Scientist: The target is a DUF3052 domain-containing protein from Streptosporangium: MATKSVAQKLLIKPDTAVWSSDSSYLELIQPLPENVHQADVPDQAATALIFARNADSLRDILSAQEGRLGRPNALWVAYPKANRADINRESLATIMVEHGMRPIGQVSVDDTWSAMRFRTAD

The starting antibody Fv is: VH: QVQLVQSGAEVKKPGASVKVSCKASGYNITDDLLNWMRQAPGQGLEWMGWIINDFAFPTYADKFQGRVTFTLDTSISTAYMELSRLRSDDTAVYYCARLRIRHLYLDYWGQGTLVTVSS VL: DVVMTQSPLSLPVTLGQPASISCRSSQSLLNSRKKLALHWYLQKPGQSPQLLIYLASNRESGVPDRFSGSGSGTDFTLKISRVEAEDVGVYYCMQFIRGPATFGQGTKLEIK

A model of the two together, with the target as the first chain:
């Protein structure tokens, strides 16, 4: 039985731009839809992907991109499953809320990674 | 207008559990964080944690980890706080309050629920 | 955890006179959006706390203009220009720059 690809779960559409905090992780979401391109900054992307391996690096990314994360139609933060790092589902949500982001969804990326969707609070 | 209405006072024995409800009206309960605080008699305020929605686990202050559970029933706009293995020093007024995500301040508070734990 | 220290803890004031309450944090409360994540609450006798000042200096709707807040970094002040009888209660500062949220010990304001 066919299932949605990771890119489909992340709402990535053909002919759109994707921004990633670390392009080396984009292999996790292959294959991408037709004509998807990387954006240099998140406010030029339809989909923004933050890959969070630890709390400090996530906070650094959020500070560096302040003001730019509200424009994409979809903002995802990918994080390791099963508490194998200092960031997990609980601590991720806490950090994002501290930066004014509301959790609005979650998907599994693979056996190792999950992604949570966020929107800027009004 | 935003209101948070809590369940009534409870008297419990040590070792029991208590479940306090907090019904929200005037906003969508999943739009901001629902926080729990407590205040022992004659003492200051102590944050217990928060809940928002199904996509993130509740956050608990370390002191209460393992004894407190927050749940949310969005169909009736009601949050619940359950505290187990009660001790006499859990006697306090328990408050729910809305935390505005944008800047993390508590703007509306419930009326409080007195929980008395005595032998 | 961010430690919040209030002073004084007891504040008897003559009606009509000014009052000032200090709150210090163990860490800077300037957040990534350049806002001071420090808030003030009043708990009147027998009531739940109510928001007075958010983000160090903004009065909540309905709060009289005799209340003002100021501060920077780690040092914050709540001032009441002319204390009225209805101002009696316990004042708390609260930070939520990062979890866990923490409150000051409270300052009990009384009319002497």
């Amino acid at each position: 039985m066919a299932t949605k690809s990771v890119a489909q779960k992340l709402l990535i559409k053909p002919d759109t731009a994707v921004w990633s905090s670390d392009s080396s992780y984009l292999e996790l979401i292959q294959p991408l839809p037709e004509n998807v391109h990387q954006a240099d900054v998140p406010d030029q992307a339809a989909t923004a992907l933050i890959f969070a391996r630890n709390a400090d690096s996530l906070r650094d990314i959020l500070s560096a991109q302040e003001g730019r994360l509200g424009r994409p139609n979809a903002l995802w933060v990918a994080y390791p499953k099963a508490n194998r790092a200092d960031i997990n589902r609980e601590s991720l949500a806490t950090i994002m809320v501290e930066h004014g982001m509301r959790p609005i969804g979650q998907v599994s990326v693979d056996d190792t990674w999950s992604a949570m969707r966020f929107r800027t609070a009004d | 207008q935003v209101q948070l209405v809590q369940s009534g006072a409870e008297v419990k024995k040590p070792g029991a559990s208590v479940k306090v409800s907090c019904k929200a009206s005037g906003y969508n309960i999943t739009d901001d964080l629902l926080n729990w605080m407590r205040q022992a008699p004659g003492q200051g305020l102590e944050w217990m944690g928060w809940i928002i929605n199904d996509f993130a686990f509740p956050t608990y202050a370390d002191k209460f980890q393992g004894r407190v559970t927050f749940t949310l029933d969005t169909s009736i706009s009601t949050a619940y706080m359950e505290l187990s293995r009660l001790r006499s020093d859990d006697t306090a007024v328990y408050y729910c309050a809305r935390l505005r995500i944008r800047h993390l301040y508590l703007d509306y508070w419930g009326q409080g629920t007195l929980v008395t734990v005595s032998s | 955890d961010v430690v919040m220290t209030q002073s004084p803890l007891s504040l008897p004031v003559t009606l009509g006179q000014p009052a000032s309450i200090s709150c210090r944090s163990s860490q800077s409360l300037l957040n990534s959006r350049k806002k001071l994540a420090l808030h003030w609450y009043l708990q009147k006798p027998g009531q739940s706390p109510q928001l007075l000042i958010y983000l160090a200096s903004n009065r909540e709707s309905g709060v009289p203009d005799r209340f003002s807040g100021s501060g920077s970094g780690t040092d914050f002040t709540l001032k009441i220009s002319r204390v009225e009888a209805e101002d009696v209660g316990v004042y708390y500062c609260m930070q939520f720059i990062r979890g866990p949220a923490t409150f000051g010990q409270g300052t009990k304001l009384e009319i002497k």

Where do they meet?

Colleague: Mainly at the target's helix from Arg89 to His99 and the following strand through Gln106, with Arg59, Glu66 and the terminal Ala121 and Asp122 nearby. Numbering is sequential along each chain. All structures and outcomes here are model predictions, untested by experiment.

Scientist: What does heavy-chain F55E, in CDR-H2, do?

Colleague: By the model, it makes binding much less likely. Phe55 rests against target Ile104 and Gly105 and hydrogen-bonds through its backbone to Arg89. The candidate has no reliably predicted pose, but a charged carboxylate probably suits that nonpolar patch poorly.

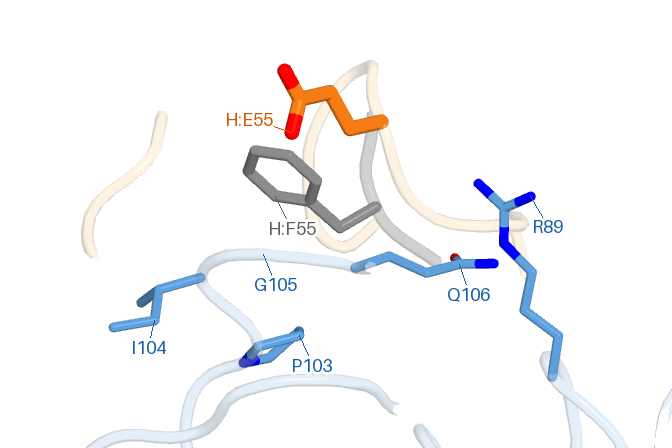
Heavy-chain F55E is overlaid on the earlier pose, with the old side chain gray, the new one orange, and target residues including Arg89, Ile104 and Gly105 blue. Throughout, dashed lines are the polar contacts of just the one model drawn; only those that persist from model to model count as bonds in the text.

Scientist: And light-chain S32V, in CDR-L1?

Colleague: This candidate is much more likely to bind, the model predicts, and becomes the reference for further edits. Serine only grazes target Ser63, Glu66 and His99, whereas valine settles against His99. That nonpolar contact with the ring seems to outweigh losing light-chain Gly99's backbone hydrogen bond to target Glu98.

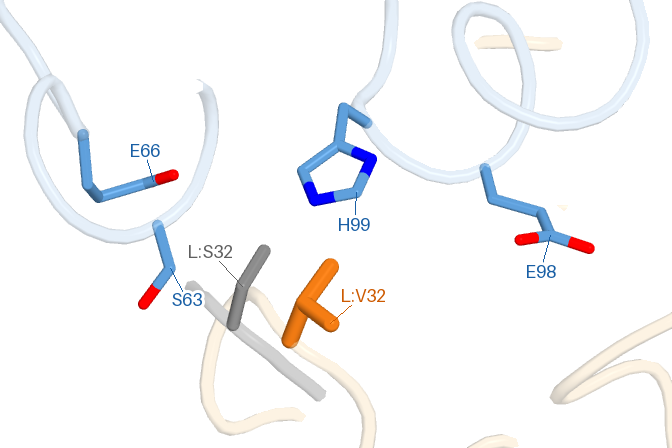
Light-chain S32V is shown with target Ser63, Glu66, Glu98 and His99.

Scientist: How about light-chain R98Q, in CDR-L3?

Colleague: Predicted binding becomes far less likely. Arginine lies against target Arg59 and Glu98, while glutamine hardly reaches Glu98. The edit removes a positive charge near Arg59, and the heavy chain gains contacts, but arginine's reach and charge beside Glu98 apparently matter more.

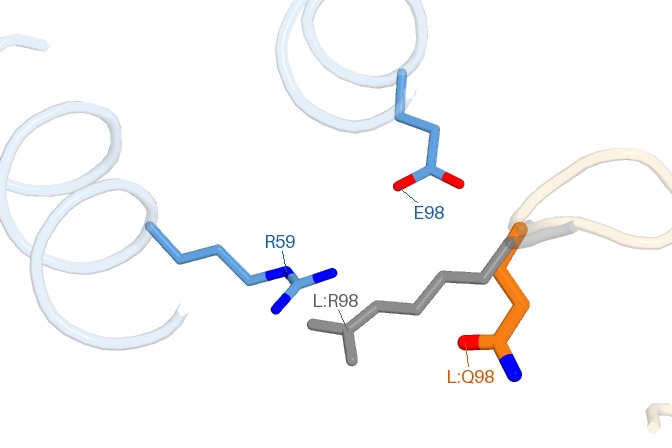
Light-chain R98Q appears beside target Arg59 and Glu98.

Scientist: What happens with heavy-chain F57I, in CDR-H2?

Colleague: The model rates it less likely to bind. Both side chains touch target Arg89 and Glu90, but the backbone hydrogen bond with Arg89 goes, as does heavy-chain Asn53's bond to the target Pro103 backbone. The flat ring may seat this loop better than branched isoleucine.

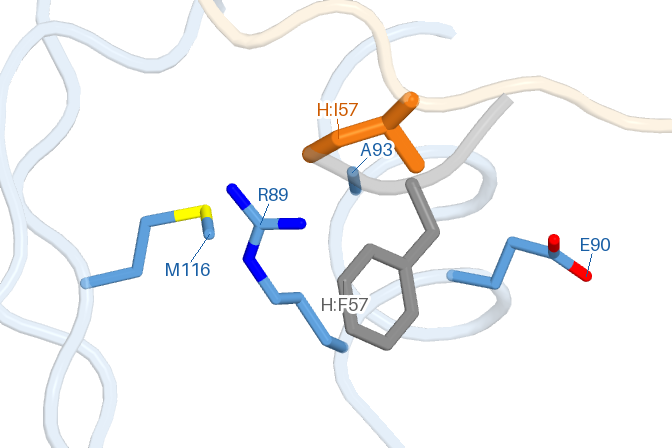
Heavy-chain F57I is drawn with target Arg89, Glu90, Ala93 and Met116.

Scientist: And light-chain R33K, in CDR-L1?

Colleague: Binding is much less likely in the prediction. Arginine leans on target His99; lysine instead forms a salt bridge with Glu66. Perhaps an exposed ion pair cannot replace the flat guanidinium group's fit against histidine.

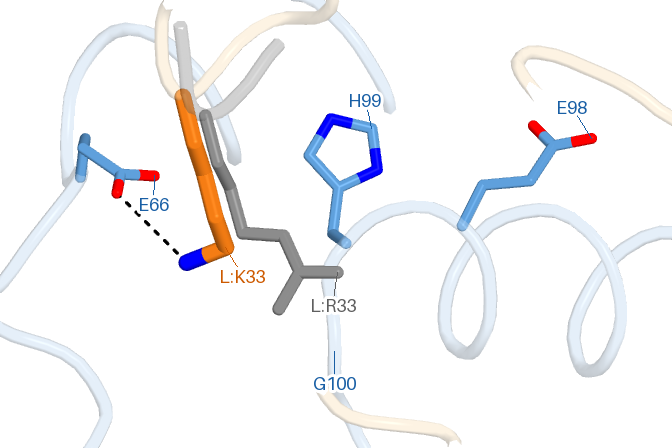
Light-chain R33K is shown near target Glu66, Glu98, His99 and Gly100.

Scientist: What about heavy-chain I101R, in CDR-H3?

Colleague: It is less likely to bind, by the model. Isoleucine nestles among target Val97, Gly100, Arg102 and Ala121. Arginine loses the first two and brings its charge close to target Arg102, suggesting both poorer packing and repulsion.

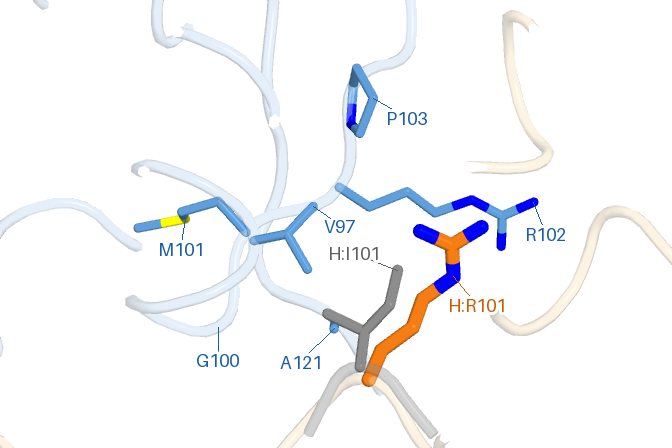
Heavy-chain I101R appears among target Val97, Gly100, Arg102 and Ala121.

Scientist: How does heavy-chain F55L fare?

Colleague: The computed likelihood of binding falls. Leucine keeps phenylalanine's contacts and adds target Pro103, though light-chain Arg33 leaves target His99. The local contacts don't explain the decline. Together with glutamate's larger drop, it suggests this position favors a nonpolar side chain, preferably aromatic.

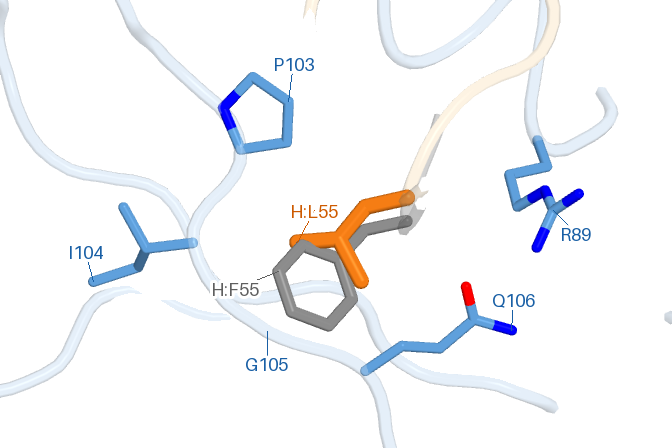
Heavy-chain F55L is drawn with target Arg89 and Pro103 through Gln106.

Scientist: And light-chain G99N, in CDR-L3?

Colleague: The model finds this candidate far less likely to bind. Glycine only brushes target Glu98; asparagine makes a backbone hydrogen bond to it and touches Thr94. Those gains don't account for the result, although the loop may need glycine's backbone freedom.

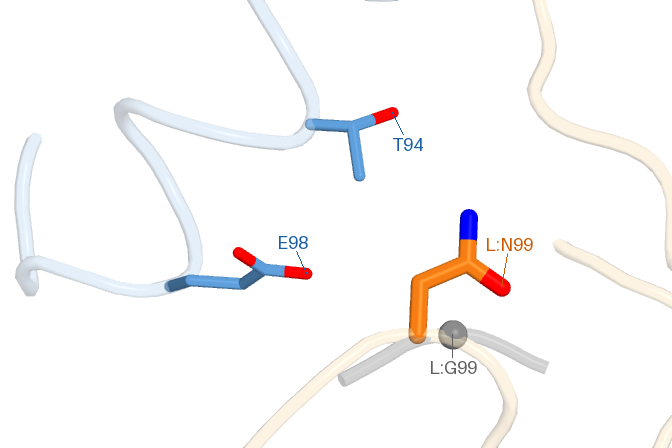
Light-chain G99N is shown beside target Thr94 and Glu98.

Scientist: What does heavy-chain R102I, in CDR-H3, do?

Colleague: It lowers the predicted chance of binding. Arginine rests on target Asp122. Isoleucine touches both Asp122 and Ala121, while light-chain Arg33 loses target His99. Removing a positive charge beside the target's acidic end plausibly costs more than the added packing returns.

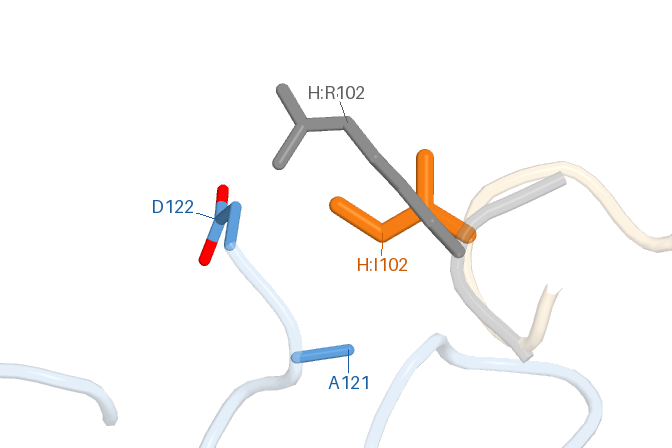
Heavy-chain R102I appears with target Ala121 and Asp122.

Scientist: How about heavy-chain A56E, in CDR-H2?

Colleague: That makes binding much less likely, according to the model. Alanine sits against target Pro103, but glutamate finds no lasting partner, and heavy-chain Asn53 loses its bond to that proline's backbone. A long, charged side chain probably cannot fit where the methyl group does.

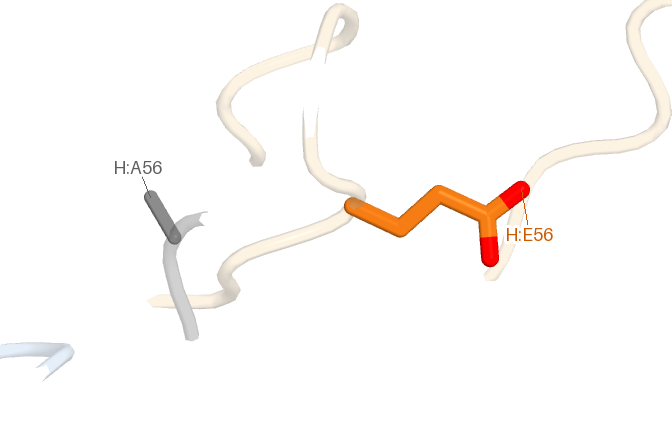
Heavy-chain A56E is shown with the old binder overlaid on the new pose and no target residue close enough to draw.

Scientist: And heavy-chain L104F, in CDR-H3?

Colleague: This candidate is predicted to be less likely to bind. Leucine skims target Val97 and Glu98, and phenylalanine presses against both, but heavy-chain Thr59 loses its hydrogen bond to target Thr94. The extra bulk may shift how the helix sits.

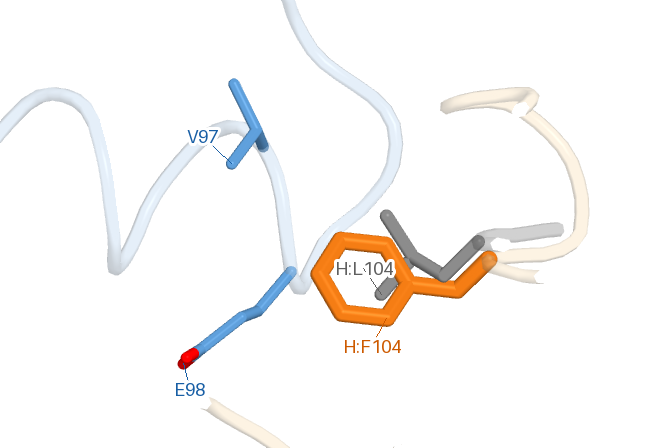
Heavy-chain L104F is drawn beside target Val97 and Glu98.

Scientist: What about heavy-chain R102K?

Colleague: By the model, it is more likely to bind, so it joins light-chain S32V in the reference. Lysine lies against target Asp122 as arginine does and, unlike isoleucine, keeps the charge. Elsewhere, target Glu98 gains a salt bridge with light-chain Arg98, and its backbone gains a hydrogen bond from light-chain Arg33. The benefit may therefore be partly indirect.

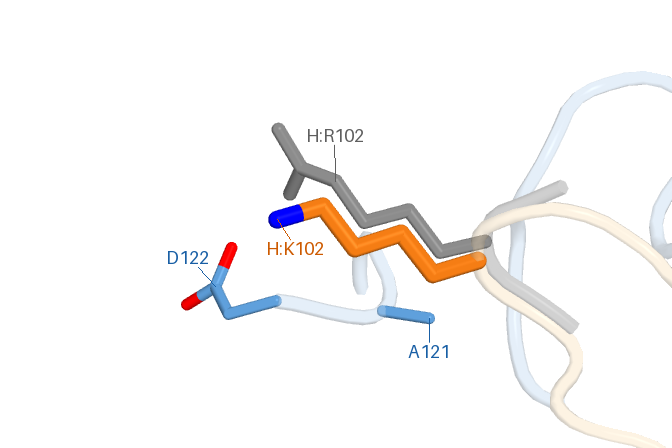
Heavy-chain R102K is shown with target Ala121 and Asp122.

Scientist: How does heavy-chain F57I fare on this reference?

Colleague: Modelled binding is much less likely. Isoleucine keeps target Arg89 and Glu90 and adds Ala93. However, heavy-chain Asn53 again loses its bond to target Pro103, and heavy-chain Asp31 its backbone bond to target Arg102. This supports the idea that the ring helps position the heavy chain along the strand.

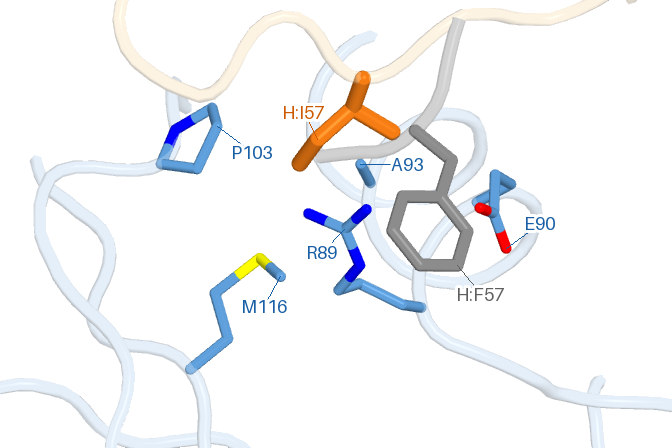
Heavy-chain F57I appears with target Arg89, Glu90, Ala93 and Pro103.

Scientist: And light-chain R98Q on this reference?

Colleague: The predicted chance of binding drops sharply. Glutamine gives up arginine's packing against target Arg59 and its salt bridge with Glu98, which it scarcely touches. Light-chain Arg33 also loses its bond to that glutamate's backbone, so the two light-chain arginines may work together.

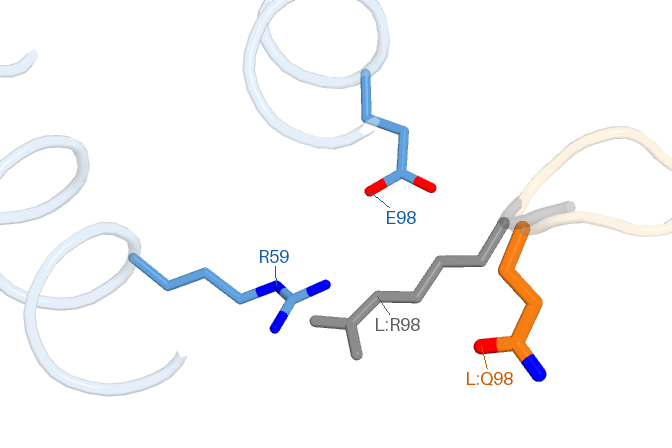
Light-chain R98Q is drawn near target Arg59 and Glu98.

Scientist: What happens with heavy-chain D54G, in CDR-H2?

Colleague: The model makes it far less likely to bind. Aspartate only grazes target Arg89, and glycine holds no stable contact. Neighboring heavy-chain Asn53 and Phe55 lose contacts with target Pro103 and Gln106, respectively. Aspartate may support a loop shape that flexible glycine loosens.

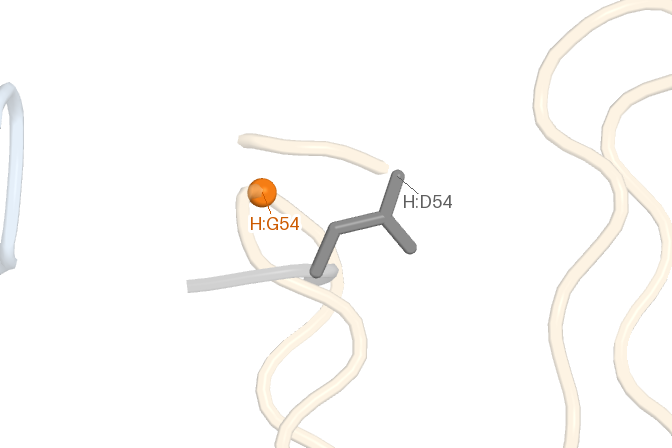
Heavy-chain D54G is shown with the old binder overlaid on the new pose and no target residue near enough to draw.

Scientist: Which design comes out best overall?

Colleague: The one carrying light-chain S32V and heavy-chain R102K. By the model, it is much more likely to bind than the starting design, and its interface is confidently predicted. Its sequence is: VH: QVQLVQSGAEVKKPGASVKVSCKASGYNITDDLLNWMRQAPGQGLEWMGWIINDFAFPTYADKFQGRVTFTLDTSISTAYMELSRLRSDDTAVYYCARLRIKHLYLDYWGQGTLVTVSS VL: DVVMTQSPLSLPVTLGQPASISCRSSQSLLNVRKKLALHWYLQKPGQSPQLLIYLASNRESGVPDRFSGSGSGTDFTLKISRVEAEDVGVYYCMQFIRGPATFGQGTKLEIK

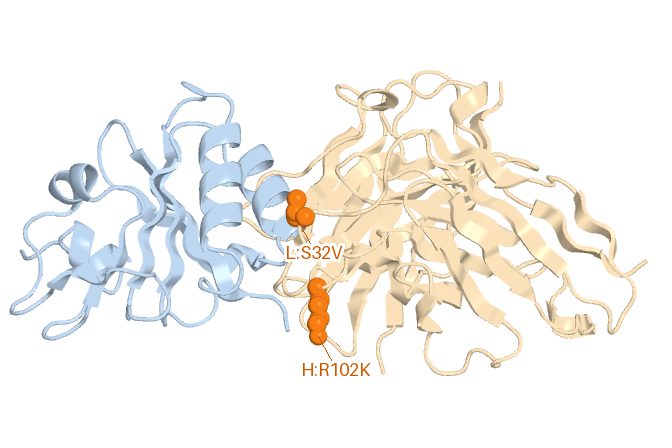
The final complex shows the target in pale blue and the binder in pale orange, with light-chain Val32 and heavy-chain Lys102 as orange spheres.

Scientist: So what does this target want from a binder?

Colleague: The predictions favor nonpolar heavy-chain packing across the helix and strand. That means aromatic Phe55 against target Ile104 through Gln106, aromatic Phe57 against target Arg89 and Glu90, small Ala56 at target Pro103, and uncharged Ile101 beside target Val97 and Arg102. Heavy-chain Leu33, Trp50 and Ile52 add packing, and Asp31 and Asn53 add hydrogen bonds, though no edit tests these directly.

Around that core, they favor heavy-chain Lys102 at target Asp122, light-chain Val32 at target His99, and light-chain Arg33 and Arg98 around target Glu98. Arginine and lysine are not interchangeable: the preferred one depends on the position.

They disfavor acidic side chains at heavy-chain 55 and 56, arginine at heavy-chain 101, and a bulky ring at heavy-chain 104. They also favor keeping heavy-chain Asp54 and light-chain Gly99, which hardly touch the target but may shape the loops that do.